A tyrosine on one of the target's β-strands lies at the heart of this site, where all three CDR loops of the starting nanobody (VHH) meet it. The target is 2-phospho-L-lactate guanylyltransferase from Opitutae, possibly just one domain of it.

Target sequence: MELVFEVIKQVKGGYVAACRDERIYTQGQDLEELYSNINEALEEAFQGRPKPDPASVKLMVFQELVDAEAS

Starting nanobody: QVQLQESGGGLVAAGGSLRLSCAASGNVDDIQVTGWYRQAPGKERELVASIFIGDITDYADSVKGRFTISRDNAKNTVYLAMASLKPEDTAVYYCAAVTRERPIVIIAREESFQYWGQGTQVTVSS

This is the structural model for those sequences.
Amino acid sequence: MELVFEVIKQVKGGYVAACRDERIYTQGQDLEELYSNINEALEEAFQGRPKPDPASVKLMVFQELVDAEAS
Amino acid sequence: QVQLQESGGGLVAAGGSLRLSCAASGNVDDIQVTGWYRQAPGKERELVASIFIGDITDYADSVKGRFTISRDNAKNTVYLAMASLKPEDTAVYYCAAVTRERPIVIIAREESFQYWGQGTQVTVSS
């Protein structure tokens, strides 16, 4: 099973991520924290089931150009 | 603590349009996900659309292409724009929120939504 996380690198710093198919939302201050939180999310979401192969988990990273909260 | 108040429901003819509003108050900076649910008579409540921080959105298959969720951070309000309405869209529509509580990971199942509005009736006549 292939999972895709859509990740937005925010202008103010940090990352927000969503896997729409599993309705998982998480965040991290840097990629290392984000990846750790994604792994924790997969453990929780697939509790009692085989966890997806790490190679089947893909990140699509988008860079925010303008701070969405600056209005 | 977060309070949610829906508005904008009403009676509309099939094919018509309506825009629902969900005004949030209280600790609004704690909101991570806002969702719109609906419940038709005799049916289970179902997720219609959701919006996450960073404006990541998701929709139920039954409303894709017809409904649009959006956010106005200045007004702390989330909108559900509904177009091409059908009689089967008739339901009470609820706004709900997931806040920044532990854990930092959010799995947005219905039971994860801790704050709910009172609901607004949408009726689509044939």

Numbering runs sequentially along each chain, not by an antibody scheme. All structures and outcomes here come from computational prediction, not measurement.

That tyrosine is the target's Tyr25. The binder's CDR3 pairs backbone to backbone with it and with nearby Arg23, and also rests against the target's helical Asn37, Ala41, Glu44 and Ala45. CDR2 covers the target's Ile8, Val16 and Ala18. Each variant is built on, and compared with, the best design so far, called the incumbent.

## Variant 1: two CDR3 isoleucines

I104L/I106A ranks about level with the starting design. Leu104 trades packing on the target's Asn37 for a backbone hydrogen bond to Thr26. Ala106 stops packing on the target's Tyr25 but keeps the backbone pairing, which needs no particular side chain. The changes may be individually mild or may offset each other.

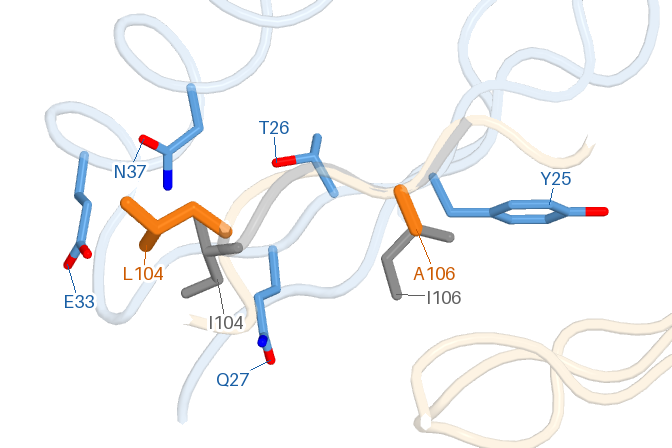
I104L/I106A near the target's Tyr25, Thr26 and Asn37, with old side chains gray, new ones orange and target residues blue. Dashes in these pictures mark polar contacts in a single prediction; the text follows the consensus of the predictions, so the two can differ.

## Variant 2: larger side chains in two loops

G54L/I107Y/A108W leaves computed binding essentially unchanged. Leu54 packs on the target's Ile8, and both new aromatics lie against Arg23. Position 107 takes over the backbone pairing with the target's Arg23 from 108 but leaves Glu44 and Ala45, so contacts are exchanged with no net benefit.

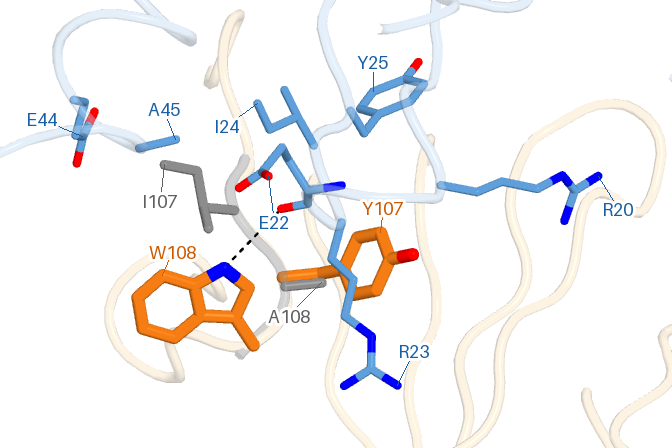
I107Y/A108W with the target's Arg23, Tyr25, Glu44 and Ala45.

## Variant 3: a methyl group in CDR2

G54A brings a predicted gain and becomes the incumbent. Ala54 only grazes the target's Ile8, so direct packing explains little. Elsewhere, the binder's Gln32 hydrogen-bonds to the target's Gln27, while its Asp58 forms a salt bridge, and its Tyr59 a backbone hydrogen bond, with Arg23. CDR3 also slips, with Ile107 now pairing with the target's Arg23. Alanine restricts the backbone more than glycine and may help settle CDR2.

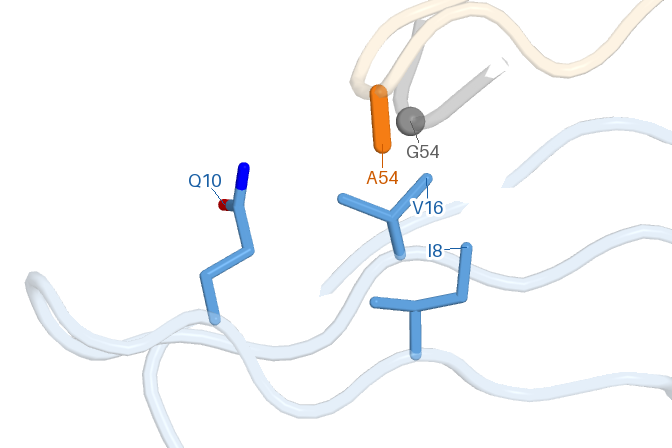
G54A beside the target's Ile8, Gln10 and Val16.

## Variant 4: a ring at position 56

With I56F, the ranking hardly moves. Phe56 keeps isoleucine's contacts with the target's Ile8 and Ala18 and spreads onto Glu6, Val16 and Ala17, while the binder's Tyr59 loses its hydrogen bond. This largely hydrophobic patch accommodates a ring, but wider coverage brings no predicted advantage.

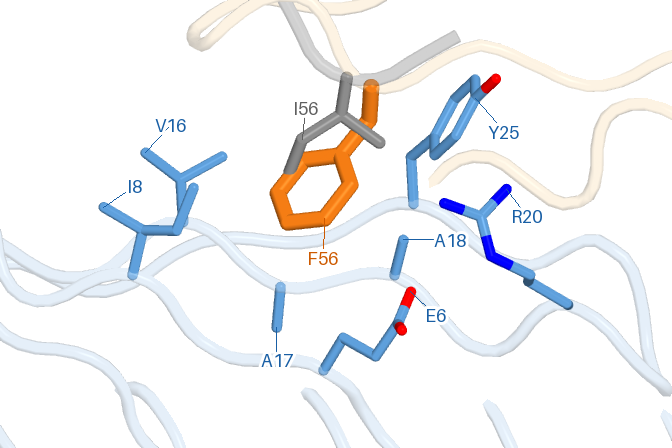
I56F over the target's Glu6, Ile8, Val16 and Ala18.

## Variant 5: along CDR3

P103H/I107W/R109L scores below the incumbent. His103 preserves the backbone hydrogen bond to the target's Thr26. Trp107 hydrogen-bonds to the target's Tyr25 but loses the backbone pairing with Arg23, and Leu109 gives up arginine's hydrogen bond to the backbone of Ala45. Either loss could contribute.

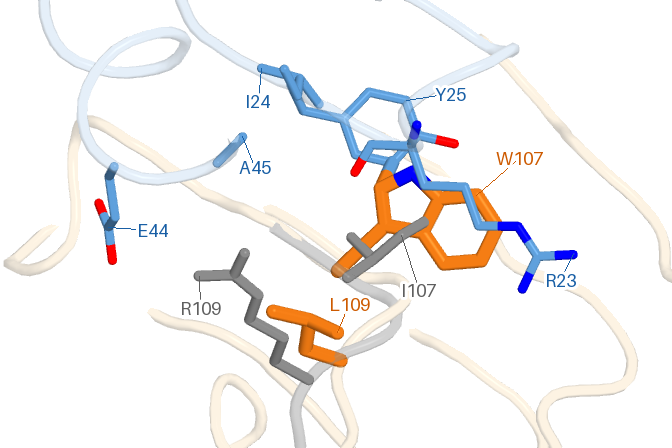
I107W/R109L with the target's Arg23, Tyr25 and Ala45.

## Variant 6: a hydroxyl and two methionines

F52Y/I56M/R109M produces neither a clear predicted gain nor a loss, although the pose shifts. Tyr52 stays on the target's Tyr25 and hydrogen-bonds to the Thr26 backbone, but leaves Val16. Met56 covers the same broad patch that phenylalanine did. Met109 drops the bond to the target's Ala45, so that bond appears dispensable here.

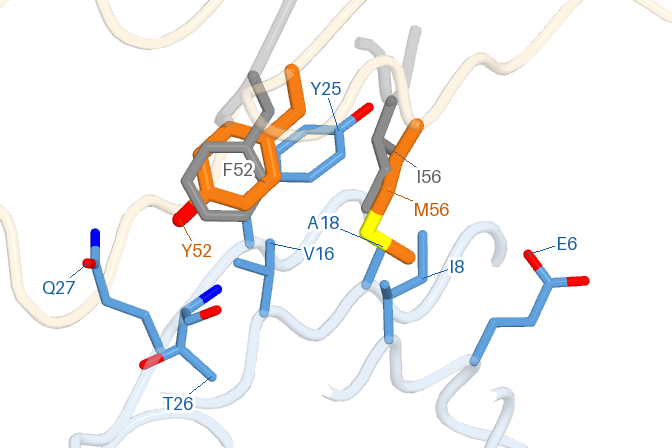
F52Y/I56M near the target's Ile8, Val16, Tyr25 and Thr26.

## Variant 7: positions 107 to 109

Computed binding goes down with I107V/A108Y/R109L. Val107 retains isoleucine's contacts with the target's Arg23 and Tyr25, Tyr108 packs on Arg23, and Leu109 again finds no steady partner. R109L is shared with variant 5, which makes it a suspect, but it is never tested alone, and methionine was tolerated there.

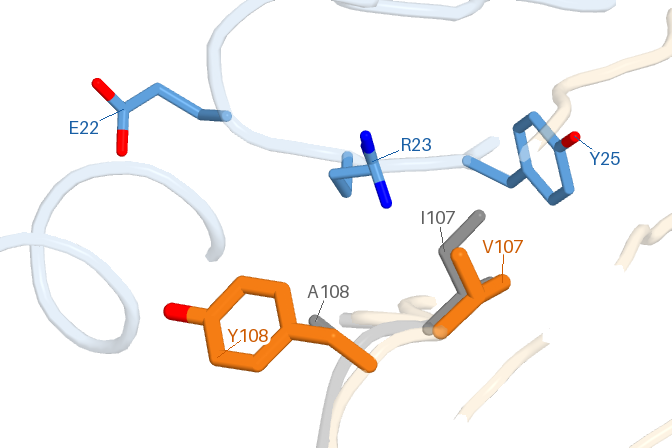
I107V/A108Y beside the target's Glu22, Arg23 and Tyr25.

## Variant 8: two acids and an isoleucine

F52D/T57I/R109E ranks alongside the incumbent. Asp52 touches the target's Tyr25 but not Val16 or Thr26, and Glu109 sits near the like charge of Glu44. Both look unfavorable. Compensation may come from Ile57's backbone hydrogen bond to the target's Arg20 and from the binder's Gln32 moving onto Tyr25.

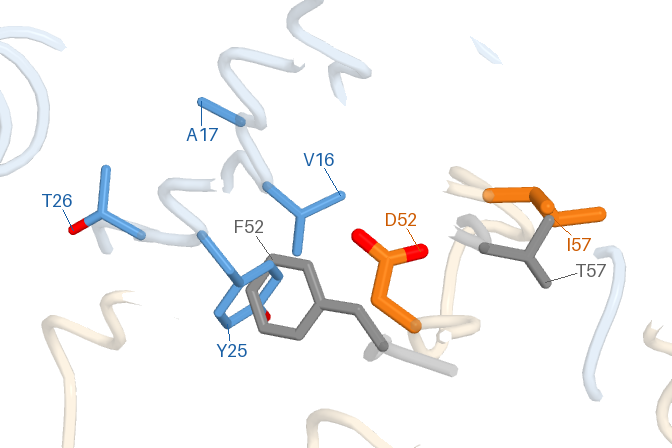
F52D/T57I with the target's Val16, Tyr25 and Thr26.

## Variant 9: two conservative swaps

I53L/I107V ranks higher and is carried forward. Leu53 keeps the contact with the target's Val16 and also reaches Glu69, while Val107 holds the same partners as isoleucine. The extra reach of leucine is a plausible cause, though the two changes are not separated.

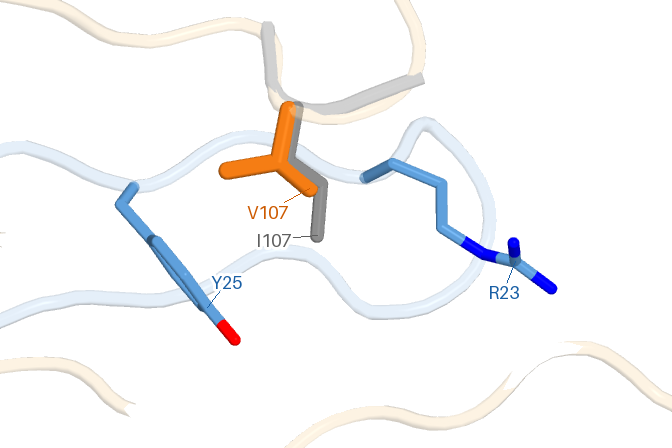
I107V against the target's Arg23 and Tyr25.

## Variant 10: a charge reversal

R102E makes no appreciable difference to computed binding. Neither side chain has a steady contact with the target, which probably explains the tolerance. New interactions elsewhere, including a salt bridge from the binder's Asp58 to the target's Arg20, do not lift the ranking.

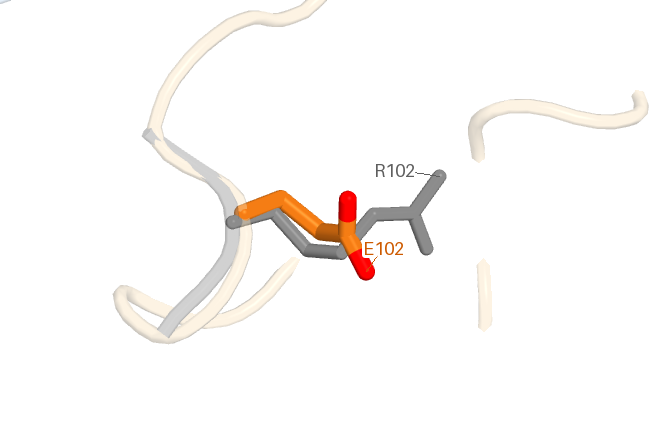
R102E, with no target residue close enough to be drawn.

## Variant 11: positions 53, 55 and 107

L53F/D55A/V107I causes a large predicted loss. Phe53 keeps leucine's partners, and position 55 makes only glancing contact before and after. The pose shifts, however: Ile107 abandons the backbone pairing with the target's Arg23 for Ile24, Glu44 and Ala45, and the binder's Gln32 and Tyr59 lose hydrogen bonds. Earlier incumbents carried Ile107, so that residue alone is an unlikely explanation.

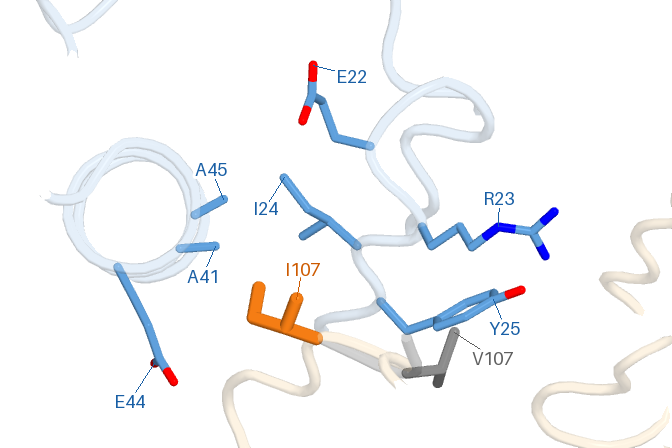
V107I among the target's Arg23, Ile24, Glu44 and Ala45.

## Variant 12: aliphatic changes in CDR3

Computed binding goes up with I104L/V105I/A108L, the new incumbent. The pose shifts and CDR3 slides by one residue, back to its starting alignment. Ile105 takes over from position 104 on the target's Asn37, Glu40 and Ala41, while Leu104 packs on Gln27 and bonds through its backbone to Thr26.

The binder's Ile106 now pairs with the target's Tyr25, and Leu108 pairs with Arg23 while packing on both. Leucine can cover the ring and the arginine's hydrocarbon stem better than alanine, which may help outweigh the polar contacts lost by the binder's Gln32, Asp58 and Tyr59.

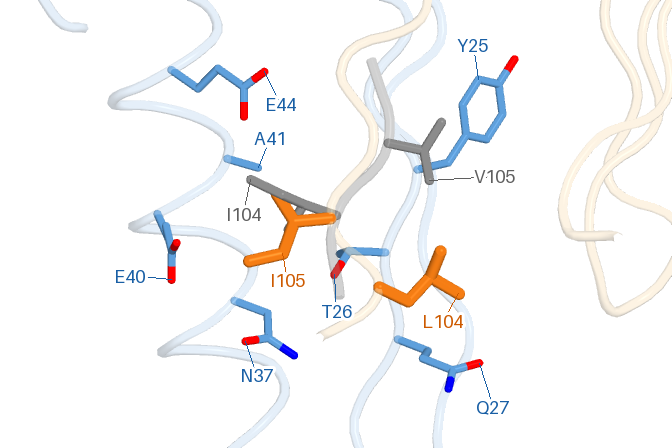
I104L/V105I with the target's Thr26, Gln27, Asn37 and Ala41.

## Variant 13: two charges and a glycine

I56R/D58E/L108G ranks far worse, and no reliable binding arrangement is predicted. New contacts therefore cannot be read. Arginine puts a charge where isoleucine covered the target's Ile8 and Ala18, glutamate lengthens the side chain that met Arg20, and glycine removes the packing on Arg23 and Tyr25. Weakening both loops at once may be too much.

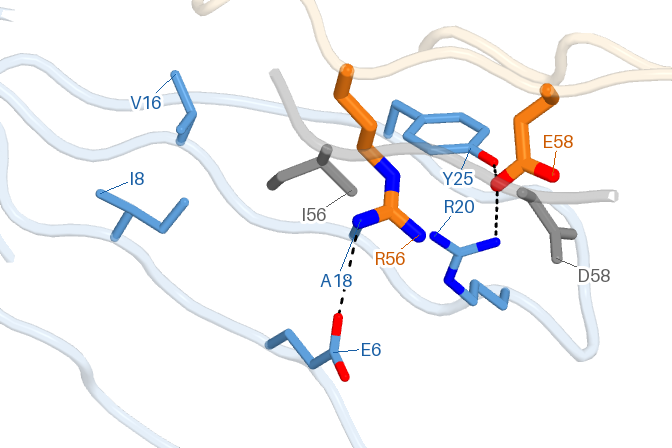
I56R/D58E near the target's Ile8, Ala18 and Arg20.

## Variant 14: the paired stretch of CDR3

I105T/I106L/L108Q falls far below the incumbent. Thr105 keeps only Ala41 of its partners on the target's helix. Leu106 loses both pairing and packing with the target's Tyr25, and Gln108 still touches Arg23 but no longer pairs with it. Losing both backbone links probably matters most, and β-branched isoleucine may hold an extended strand better than leucine.

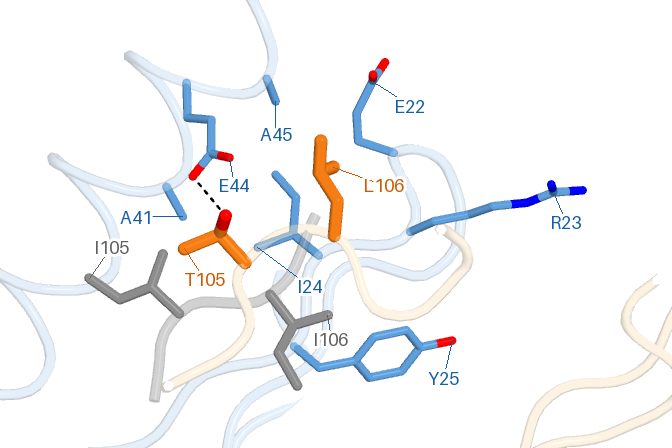
I105T/I106L with the target's Arg23, Tyr25 and Ala41.

## Variant 15: positions 104, 105 and 107

For L104M/I105N/V107K, computed binding drops sharply. Met104 stays on the target's Gln27 but loses the bond to Thr26. Asn105 hydrogen-bonds to the target's Thr26 and Asn37, and Lys107 leaves Glu44 and Ala45 for a salt bridge with Glu22. Polar groups must shed water to make such bonds, so they may not repay the hydrophobic packing they replace.

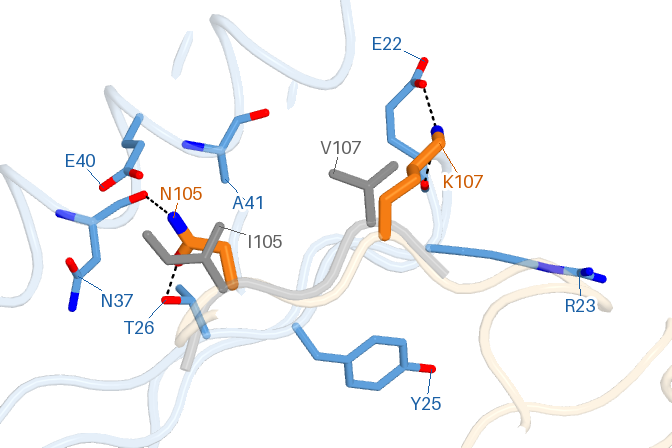
I105N/V107K with the target's Glu22, Thr26, Asn37 and Ala41.

## Variant 16: CDR1 and the base of CDR3

D29S/V33L/V98I scores above the incumbent and replaces it. The longer Leu33 packs on the target's Tyr25, where Val33 no longer had a steady contact. Positions 29 and 98 stay clear of the target, making Leu33 the likeliest contributor, although indirect effects remain possible.

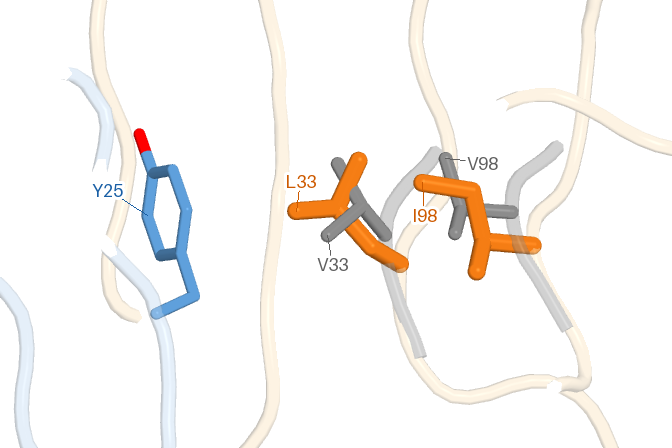
V33L/V98I with the target's Tyr25.

## What the target asks of a binder

Variant 16 is the best design overall. It carries D29S/V33L/I53L/G54A/V98I/I104L/V105I/I107V/A108L, ranks far better than the start and has a confidently predicted interface.

Final nanobody: QVQLQESGGGLVAAGGSLRLSCAASGNVSDIQLTGWYRQAPGKERELVASIFLADITDYADSVKGRFTISRDNAKNTVYLAMASLKPEDTAVYYCAAITRERPLIIVLREESFQYWGQGTQVTVSS

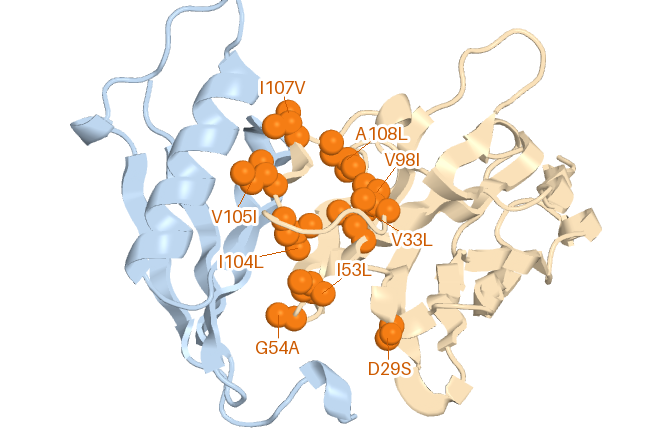
The final complex, with the target pale blue, the binder pale orange and side chains that differ from the start as orange spheres.

The predictions favor a CDR3 that pairs with the target's strand, here through the backbones of Ile106 and Leu108, and that carries medium-sized aliphatic side chains. The binder's Leu33, Phe52, Ile106 and Leu108 surround the target's Tyr25, while Ile105 and Val107 cover the helix from Asn37 to Ala45. The binder's Arg109 adds a salt bridge to the target's Glu44, although its charge was not always needed.

In CDR2, they favor alanine over glycine at 54, the only gain traced to a single change, with Leu53 and a hydrophobic residue at 56 over the target's Ile8, Val16 and Ala18. Extra bulk at 56 brings no predicted benefit.

The changes to avoid, all judged from combinations, are polar residues at 105, lysine at 107, glycine or glutamine at 108, arginine at 56, and anything that breaks the backbone pairing with the target's Arg23 and Tyr25.